Student: The target is an Lrp/AsnC ligand binding domain-containing protein from Bacteroidota: MENSFFCNIKLKQHDKKIGHRFVEDILNIDEVVECYHISGDYDFILKVYAKDMKHYQDFVFNKLGSVESIGSTQYFCNGRNKKYA

The starting antibody Fv is: VH: QVQLQESGGDLVKPGGSLRLSCAASGFTFRKFDMNWVRQAPGKGLEWLSSINGFSGITNYADSVKGRFTISRDNAKNSLYLQMNSLRAEDTAVYYCARALSVPGKPYPPDYWGQGTLVTVSS VL: QSALTQPPSASGSPGQSVTISCTGTSSDIGDNDYVSWYQQHPGKAPKLMIYEVDTRFSGVPDRFSGSKSGNTASLTVSGLQAEDEADYFCSSILPNGRVVFGGGTKLTVL

Structure prediction before any mutation:
């Protein structure tokens, strides 16, 4: 049984080019099911499927943290604040 | 690299049917919206239909609604257009095109195939 | 009911600038930020150049720029080069999710 997780993504700048590249990179990651555009404090919400919490945390650290198009960004995943700099 | 290859264009008589295919590679096909767009010889572009990757929700231009059916097979990375009740005005090059799928923010078709020619003539 | 209107042709000499217009309704252009421009060379597929009014797609040189004012979107090609000779189509994504195209403008480099 896969679990659904949600990650809030804030890009550093209101740069449409960065946003398109971010979405393209994100959509090509297997764990990412959907990417939603929102307004407010965050730019996107990711719906993520992972086997369990350990695999989800591995996704956040290893896959999401390595997406070059977002650089140093701020995540908030399933009520957790995860920052990579 | 993103690649899209249409096939199935042919010469058919008015009232006939034809099924177009589009083979995709270089991206995670099931997560992208896909579109069909046509261009009559010497004319402009006409958007025909779209299909969402995850939800499968479809949309159609009024000119083809009820006659054309868009579908996809995510396991085969393939997009299809079933065309029924073909008319002379359906003669065109048919393109498939990819678009980012982001609820809340529409993106235009970004990468296109080279097209396949459909000719509807007596 | 929307229709995007473009001039059928435009021309300029190498090194000059040319602006191509695209006019629609408020739902097509004026109140709609999802306006795009495509370049099409003869016998080739359309290539996305500009989306969301003024954002260049990947690999598009900065001599291509987009803007809008009121119900009119504009594509400006500066520093004209021979390879810019092509058809140019504007497009918008309507609130109902359907896509519309302009009739196209044939750009000739003299």
């Amino acid at each position: 049984m896969e679990n659904s997780f949600f990650c809030n993504i804030k890009l550093k700048q209101h740069d449409k080019k960065i946003g398109h590249r971010f979405v393209e990179d994100i959509l090509n990651i297997d764990e990412v099911v959907e990417c939603y555009h929102i307004s407010g404090d965050y730019d996107f919400i990711l719906k993520v499927y992972a086997k369990d919490m350990k695999h989800y945390q591995d996704f956040v650290f290893n896959k999401l943290g390595s997406v070059e198009s977002i650089g140093s960004t701020q995540y908030f995943c399933n009520g957790r604040n995860k920052k990579y700099a | 690299q993103v690649q899209l290859q249409e096939s199935g264009g042919d010469l058919v008589k008015p009232g006939g049917s034809l099924r177009l295919s589009c083979a995709a590679s270089g991206f995670t096909f099931r997560k992208f919206d896909m579109n069909w767009v046509r261009q009559a010889p010497g004319k402009g572009l006409e958007w025909l239909s779209s299909i969402n990757g995850f939800s499968g929700i479809t949309n159609y231009a009024d000119s083809v609604k009820g006659r054309f059916t868009i579908s996809r097979d995510n396991a085969k990375n393939s997009l299809y257009l079933q065309m029924n009740s073909l008319r002379a005005e359906d003669t065109a090059v048919y393109y498939c095109a990819r678009a980012l799928s982001v609820p809340g923010k529409p993106y235009p078709p970004d990468y296109w195939g080279q097209g396949t020619l459909v000719t509807v003539s007596s | 009911q929307s229709a995007l209107t473009q001039p059928p042709s435009a021309s300029g000499s190498p090194g000059q600038s040319v602006t191509i217009s695209c006019t629609g309704t408020s739902s097509d252009i004026g109140d709609n930020d999802y306006v795009s421009w495509y370049q099409q060379h003869p016998g080739k597929a359309p290539k996305l150049m500009i989306y969301e009014v003024d954002t260049r797609f990947s690999g598009v040189p900065d001599r291509f720029s987009g803007s809008k004012s009121g119900n009119t979107a504009s594509l400006t090609v500066s520093g004209l080069q021979a390879e810019d000779e092509a058809d140019y189509f504007c497009s918008s994504i309507l609130p109902n999710g359907r896509v519309v195209f302009g009739g196209g403008t044939k750009l000739t480099v003299l």

Tutor: Every structure and outcome here comes from a model that predicts and rates the interface, so nothing is measured.

Student: With each chain numbered sequentially, the first round changes VH Lys105 to Gln in CDR-H3, where the lysine rests against target His37. What happens?

Tutor: Computed binding goes down, so the starting sequence remains the working design. Glutamine still lies against His37, and the contacts don't explain the loss.

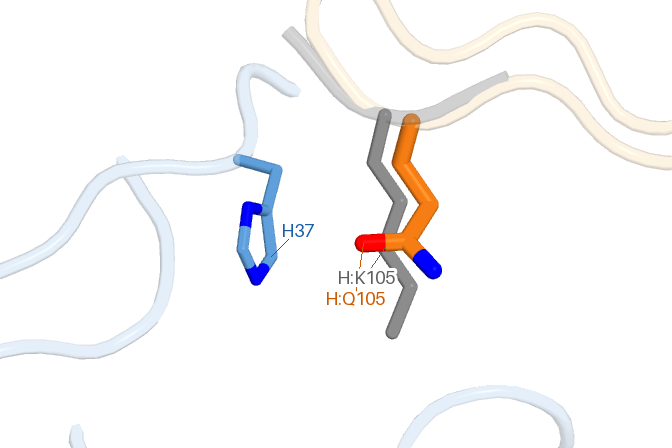
VH Lys105 to Gln beside target His37, with the old side chain in gray, the new one in orange and target residues in blue. Dashes in these pictures mark polar contacts in a single prediction; the text counts only contacts that most of the models share.

Student: VH Phe32, in CDR-H1, lies against Leu27 and Asn28 on a target helix. What about Phe32 to Gln?

Tutor: It ranks about the same, and Phe32 stays. Glutamine only grazes Leu27, and VH Leu100 loses its own Leu27 contact, while VH Tyr107 gains one with target Val23. The ring seems dispensable, perhaps because nearby packing adjusts.

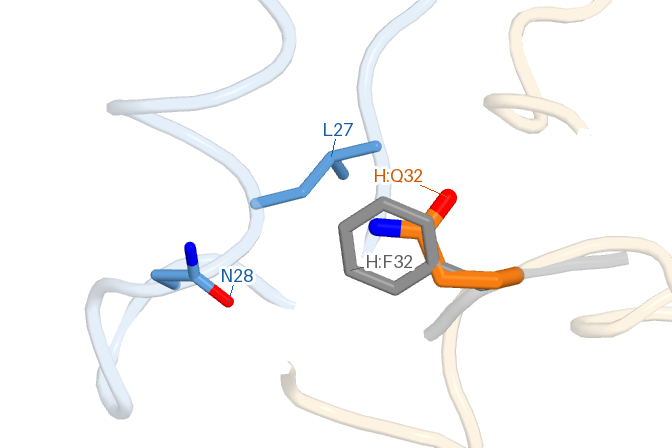
VH Phe32 to Gln, with target Leu27 and Asn28.

Student: In CDR-H3, VH Gly104 just brushes target His37. How does Gly104 to Lys fare?

Tutor: The calculation has no real preference, so glycine remains. The lysine finds no lasting partner. VH Pro103 loses its backbone hydrogen bond with His37 while VH Arg30 gains a salt bridge to target Asp30, changes that may offset each other.

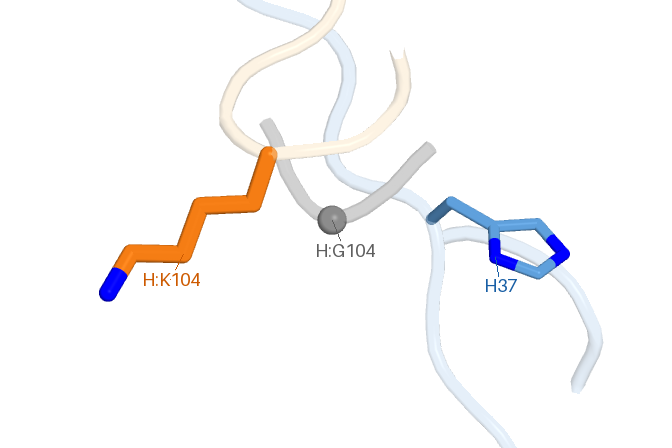
VH Gly104 to Lys near target His37.

Student: Besides that bond to His37, VH Pro103 touches Tyr36 on the same target strand. What does Pro103 to Tyr do?

Tutor: It ranks higher and enters the working design. Tyrosine packs against target Glu34 and Tyr36, and its backbone bonds with those of both Cys35 and His37. Proline has no backbone NH to donate, so replacing it probably lets the loop pair more fully with the strand.

Elsewhere, VH Arg30 forms a salt bridge with target Asp30, VH Phe54 reaches target Leu27, and VH Lys31 trades a hydrogen bond to the backbone of Leu27 for one to that of Asp30.

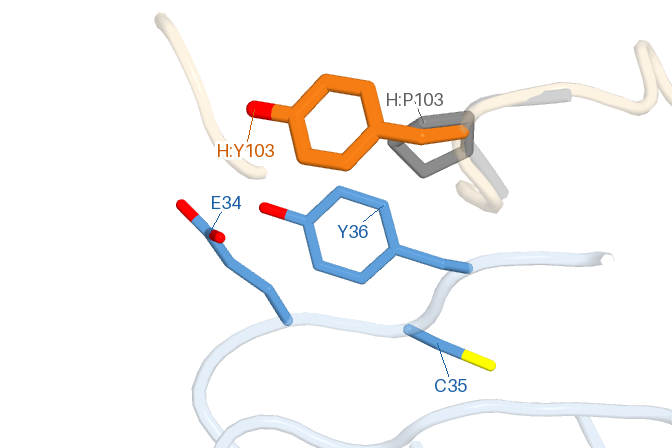
VH Pro103 to Tyr, with target Glu34, Cys35 and Tyr36.

Student: And VH Gly104 to Asn, where the glycine still hardly meets target His37?

Tutor: Computed binding holds about level, and the mutation is not adopted. Asparagine adds a hydrogen bond to the His37 backbone, but VH Asp110 now sits near target Glu24, another negative charge. The new bond may do little more than replace one to water.

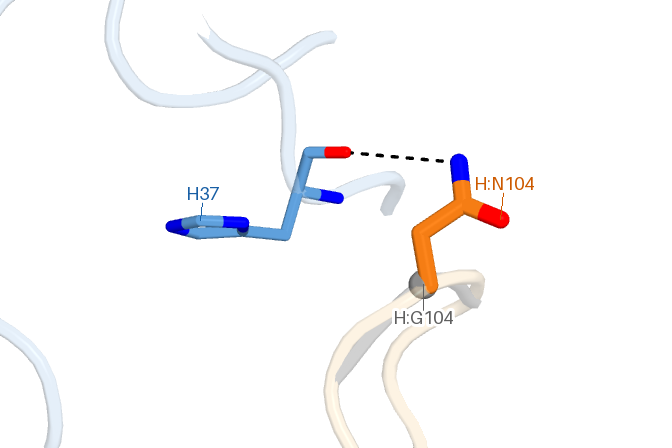
VH Gly104 to Asn beside target His37.

Student: VH Leu100, in CDR-H3, sits against His20, Val23, Glu24 and Leu27 of the target helix. What comes of Leu100 to Gln?

Tutor: The two rank about equally, so leucine stays. Glutamine keeps the packing with His20, Val23 and Leu27 and hydrogen-bonds to His20 and Glu24. This patch is partly polar, so those bonds plausibly make up for a less hydrophobic side chain.

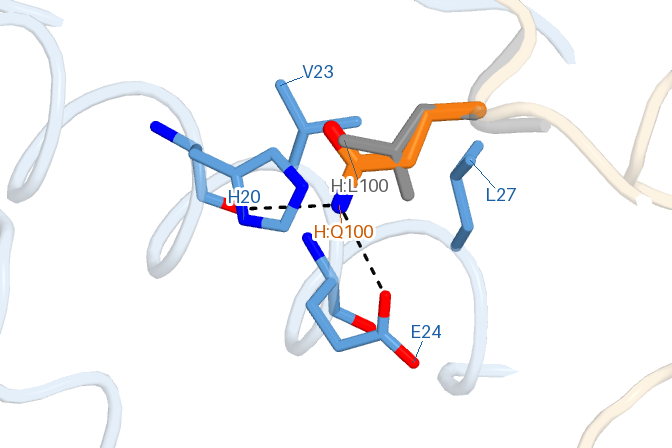
VH Leu100 to Gln among target His20, Val23, Glu24 and Leu27.

Student: VH Arg98, in the same loop, forms a salt bridge with target Glu24. What about Arg98 to Lys?

Tutor: It is strongly disfavored by the calculation, and Arg98 is retained. The model cannot place this variant on the target reliably, so its contacts are unknown. Lysine keeps the charge, which suggests that arginine's longer reach or its flat array of hydrogen-bond donors is what matters.

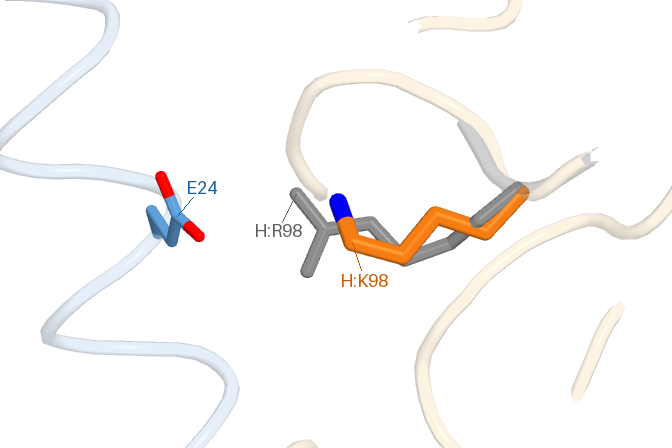
VH Arg98 to Lys near target Glu24, with the variant laid onto the earlier design's pose.

Student: How does VH Leu100 to Ile compare, given leucine's contacts with target His20, Val23, Glu24 and Leu27?

Tutor: It scores far below the working design and is dropped. Isoleucine keeps the other contacts but misses Leu27. That alone is a weak explanation, since the same contact vanishes harmlessly with VH Phe32 to Gln. Unlike leucine and glutamine, isoleucine branches right next to the backbone, which may fit this loop poorly.

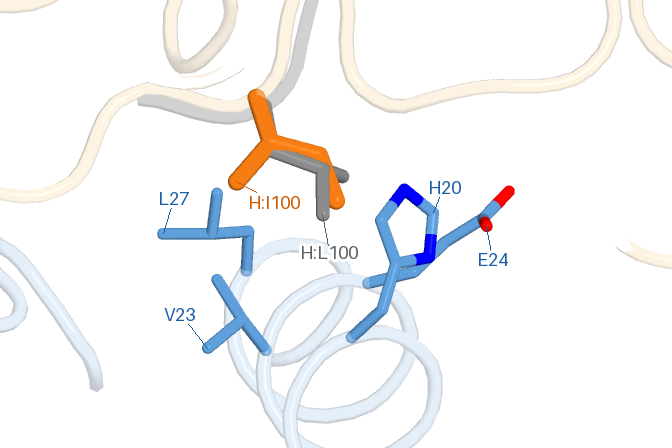
VH Leu100 to Ile among target His20, Val23, Glu24 and Leu27.

Student: VH Tyr103 touches target Glu34 and Tyr36 and pairs with the backbone of Cys35 and His37. What happens with Tyr103 to Ile?

Tutor: The ranking hardly moves, and tyrosine stays. Isoleucine makes all the same contacts. This supports the idea that the earlier gain comes from backbone pairing and general packing, with no need for an aromatic ring.

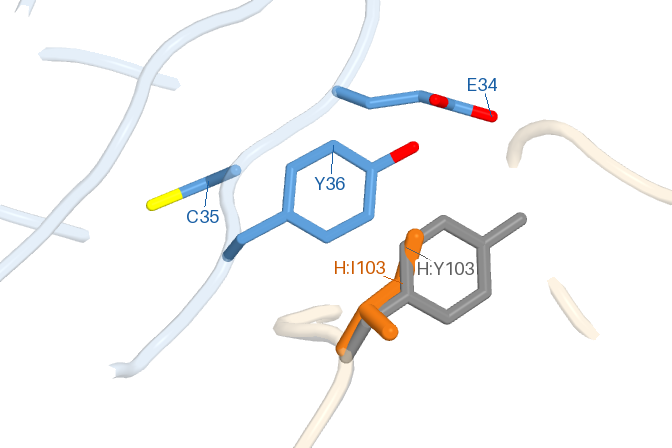
VH Tyr103 to Ile, with target Glu34, Cys35 and Tyr36.

Student: The next round combines VH Gly104 to Asn with VL Thr55 to Pro. The glycine skims target His37, while the threonine, in CDR-L2, hydrogen-bonds to target Lys16 and touches both Lys16 and Lys17. How does the pair do?

Tutor: Computed binding goes up, and both mutations join the working design. Asn104 bonds to the His37 backbone and Pro55 lies against both lysines, though VL Tyr51 loses its bond to the Lys16 backbone. Asn104 alone makes little difference, so proline probably supplies the gain, by itself or in concert with it. Its ring may steady the loop against the lysines' hydrocarbon stems.

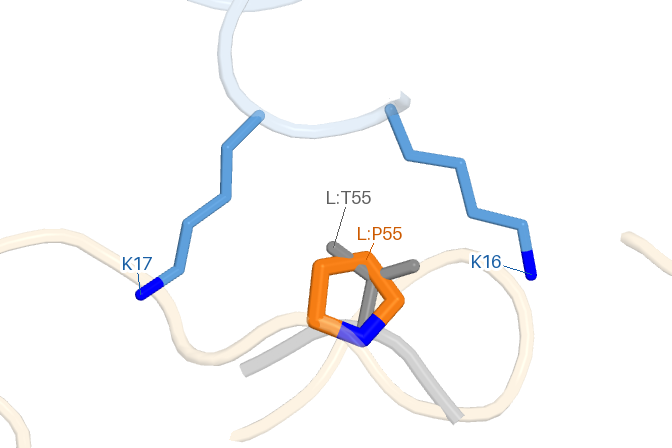
VL Thr55 to Pro beside target Lys16 and Lys17.

Student: What about VH Leu100 to Trp together with VH Ser101 to Thr? The leucine covers its patch of target helix, and the serine only grazes target Leu27 and Cys35.

Tutor: This pair is expected to hurt a great deal, so neither is kept. Tryptophan still meets target His20, Val23, Glu24 and Leu27, but threonine has no stable contact, and VH Phe54 comes away from target Leu27, Val33 and Glu34. The bulky ring may shift how the antibody sits, although the two mutations' effects can't be separated.

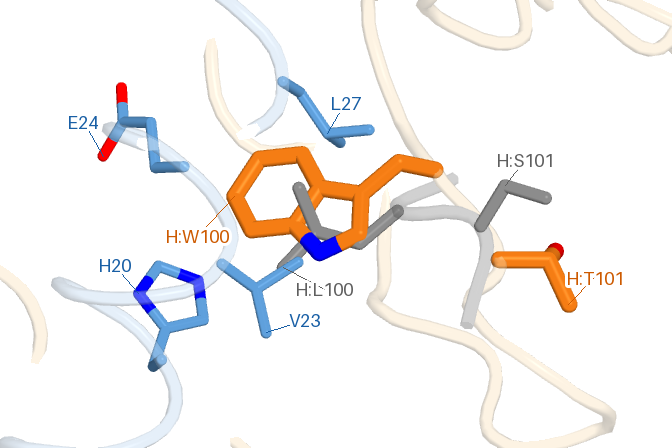
VH Leu100 to Trp and VH Ser101 to Thr, with target His20, Val23, Glu24 and Leu27.

Student: VH Arg30, in CDR-H1, has a salt bridge to Asp30 in a target loop. What does Arg30 to Ser do?

Tutor: It leaves computed binding about where it is, and arginine remains. Serine makes no lasting target contact, so this bridge apparently adds little, as is common for charge pairs exposed to water.

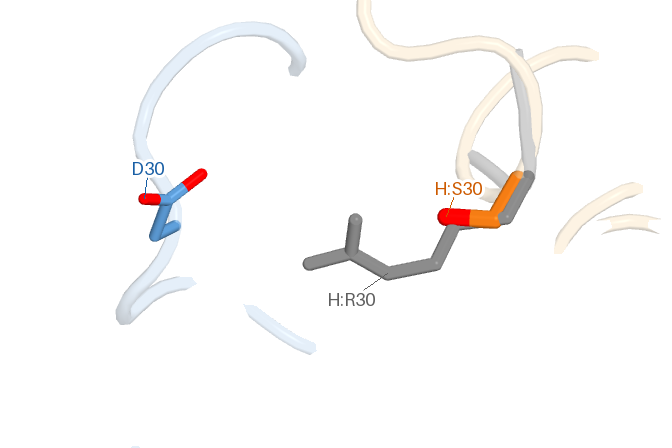
VH Arg30 to Ser near target Asp30.

Student: In CDR-H2, VH Phe54 spans target Leu27, Val33, Glu34 and Cys35. How does Phe54 to Ala fare?

Tutor: It scores roughly level with the working design, which keeps Phe54. Alanine touches only Glu34. The ring's broad contact therefore seems to contribute little, and losing it is unlikely to explain the drop in the tryptophan round.

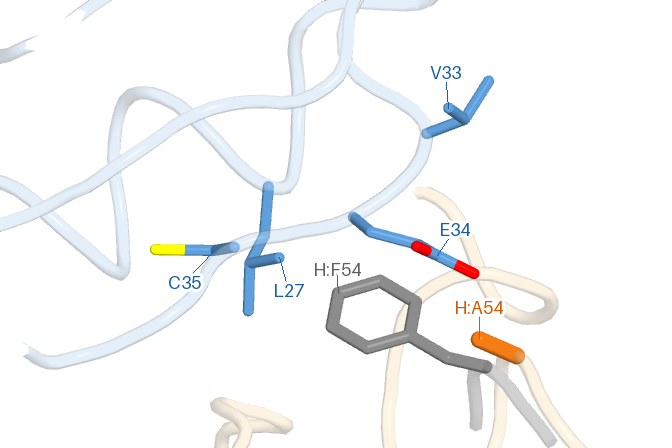
VH Phe54 to Ala, with target Leu27, Val33, Glu34 and Cys35.

Student: VL Pro55 rests on target Lys16 and Lys17. What comes of Pro55 to Lys?

Tutor: That ranks lower, so proline stays. The new lysine has no steady hold on the target, and distant contacts shift, including loss of the VH Arg30 salt bridge. A positive charge probably sits poorly beside two target lysines, and the loop also gives up proline's stiffness.

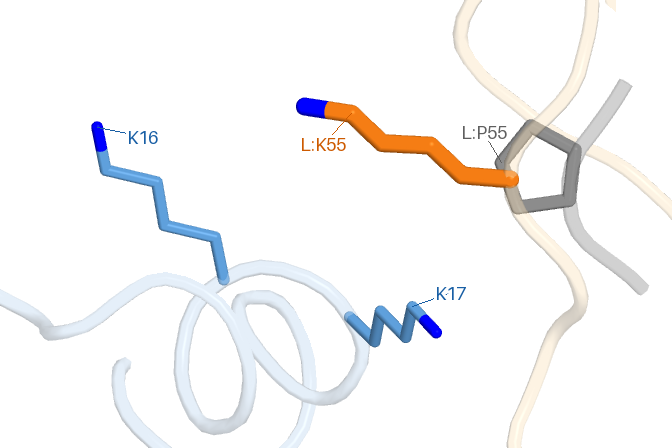
VL Pro55 to Lys beside target Lys16 and Lys17.

Student: VH Lys31, in CDR-H1, touches target Leu27 and hydrogen-bonds to the backbone of target Ile29, Asp30 and Val32. What about Lys31 to Asn?

Tutor: The calculation favors it, and it becomes part of the working design. Asparagine still touches Leu27 and bonds to the backbone of Leu27 and Val32. Its neighbors adjust too: VH Thr28 packs against target Asn28 and moves a hydrogen bond to its backbone, while VH Arg30 swaps its salt bridge for a bond to the Asp30 backbone. The short amide may let CDR-H1 settle more snugly where the target helix turns into a loop.

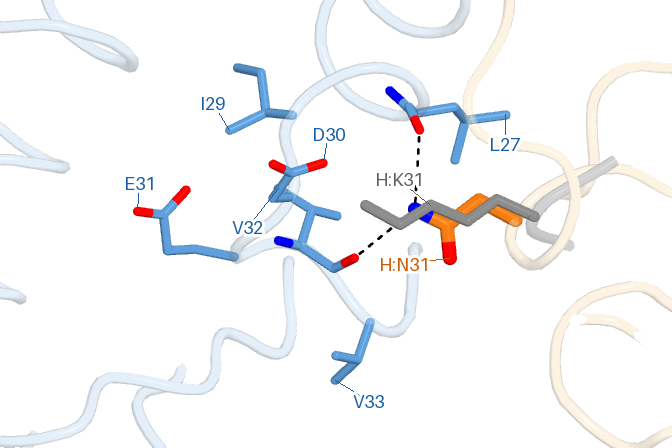
VH Lys31 to Asn, with target Leu27, Ile29, Asp30, Glu31, Val32 and Val33.

Student: VH Ser101 makes only glancing contact with target Leu27 and Cys35. What does Ser101 to Lys do?

Tutor: It is expected neither to help nor to hurt, and serine stays. Lysine skims the same residues, suggesting that this side chain has little role at the interface.

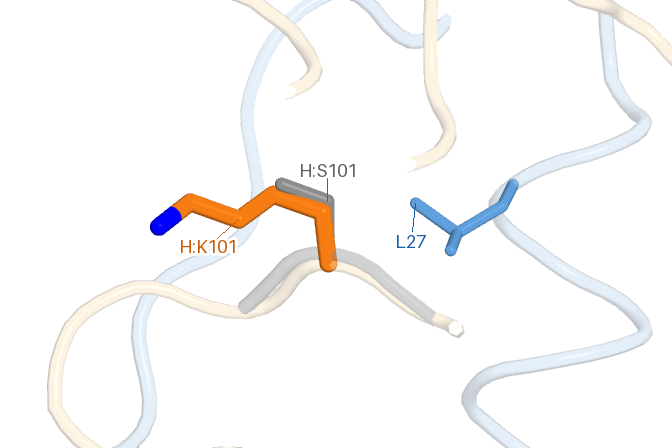
VH Ser101 to Lys near target Leu27.

Student: And VH Phe32 to Tyr, where the ring lies against target Leu27 and Asn28?

Tutor: Computed binding is essentially unchanged, so Phe32 remains. Tyrosine preserves the packing and adds a hydrogen bond to Asn28. With glutamine also tolerated, the position appears undemanding.

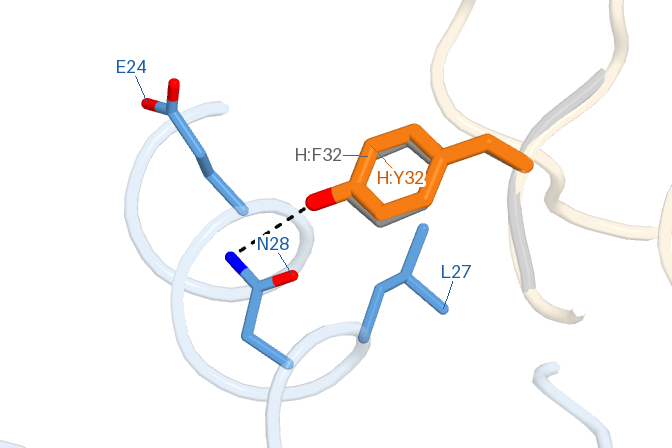
VH Phe32 to Tyr, with target Glu24, Leu27 and Asn28.

Student: Which design ranks highest overall?

Tutor: The one carrying VH Lys31 to Asn, Pro103 to Tyr and Gly104 to Asn, plus VL Thr55 to Pro. It scores far above the start, and its interface is predicted with confidence: VH: QVQLQESGGDLVKPGGSLRLSCAASGFTFRNFDMNWVRQAPGKGLEWLSSINGFSGITNYADSVKGRFTISRDNAKNSLYLQMNSLRAEDTAVYYCARALSVYNKPYPPDYWGQGTLVTVSS VL: QSALTQPPSASGSPGQSVTISCTGTSSDIGDNDYVSWYQQHPGKAPKLMIYEVDPRFSGVPDRFSGSKSGNTASLTVSGLQAEDEADYFCSSILPNGRVVFGGGTKLTVL

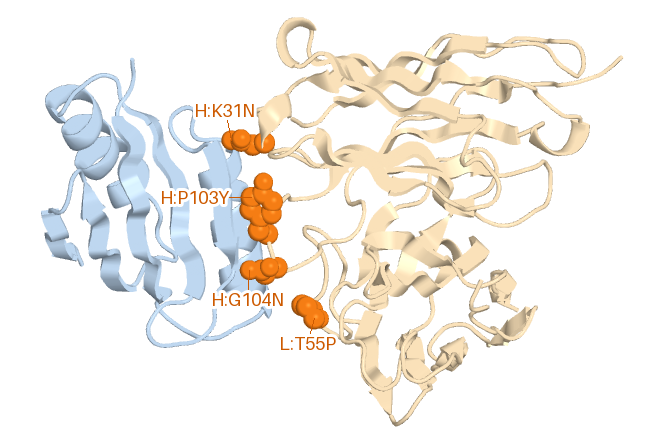
The final complex, with the target in pale blue, the binder in pale orange and side chains that differ from the start as orange spheres.

Student: So what does this target want from a binder?

Tutor: The predictions favor a CDR-H3 that engages both the helix and the strand. On the helix, that means arginine at VH 98 facing target Glu24, and leucine or glutamine at VH 100. Along the strand, they favor a residue at VH 103 that can both pack and offer a backbone NH, such as tyrosine or isoleucine, and lysine over glutamine at VH 105. On either side, they prefer asparagine at VH 31 for bonding to the target backbone, and proline at VL 55 against target Lys16 and Lys17, a benefit seen alongside VH Asn104.

VH 30, 32, 54, 101 and 104 tolerate the single mutations tried, even when contacts come or go. The changes predicted to hurt most are lysine at VH 98, isoleucine at VH 100, and tryptophan there combined with threonine at VH 101. The calculation also disfavors lysine at VL 55, beside the target's own lysines.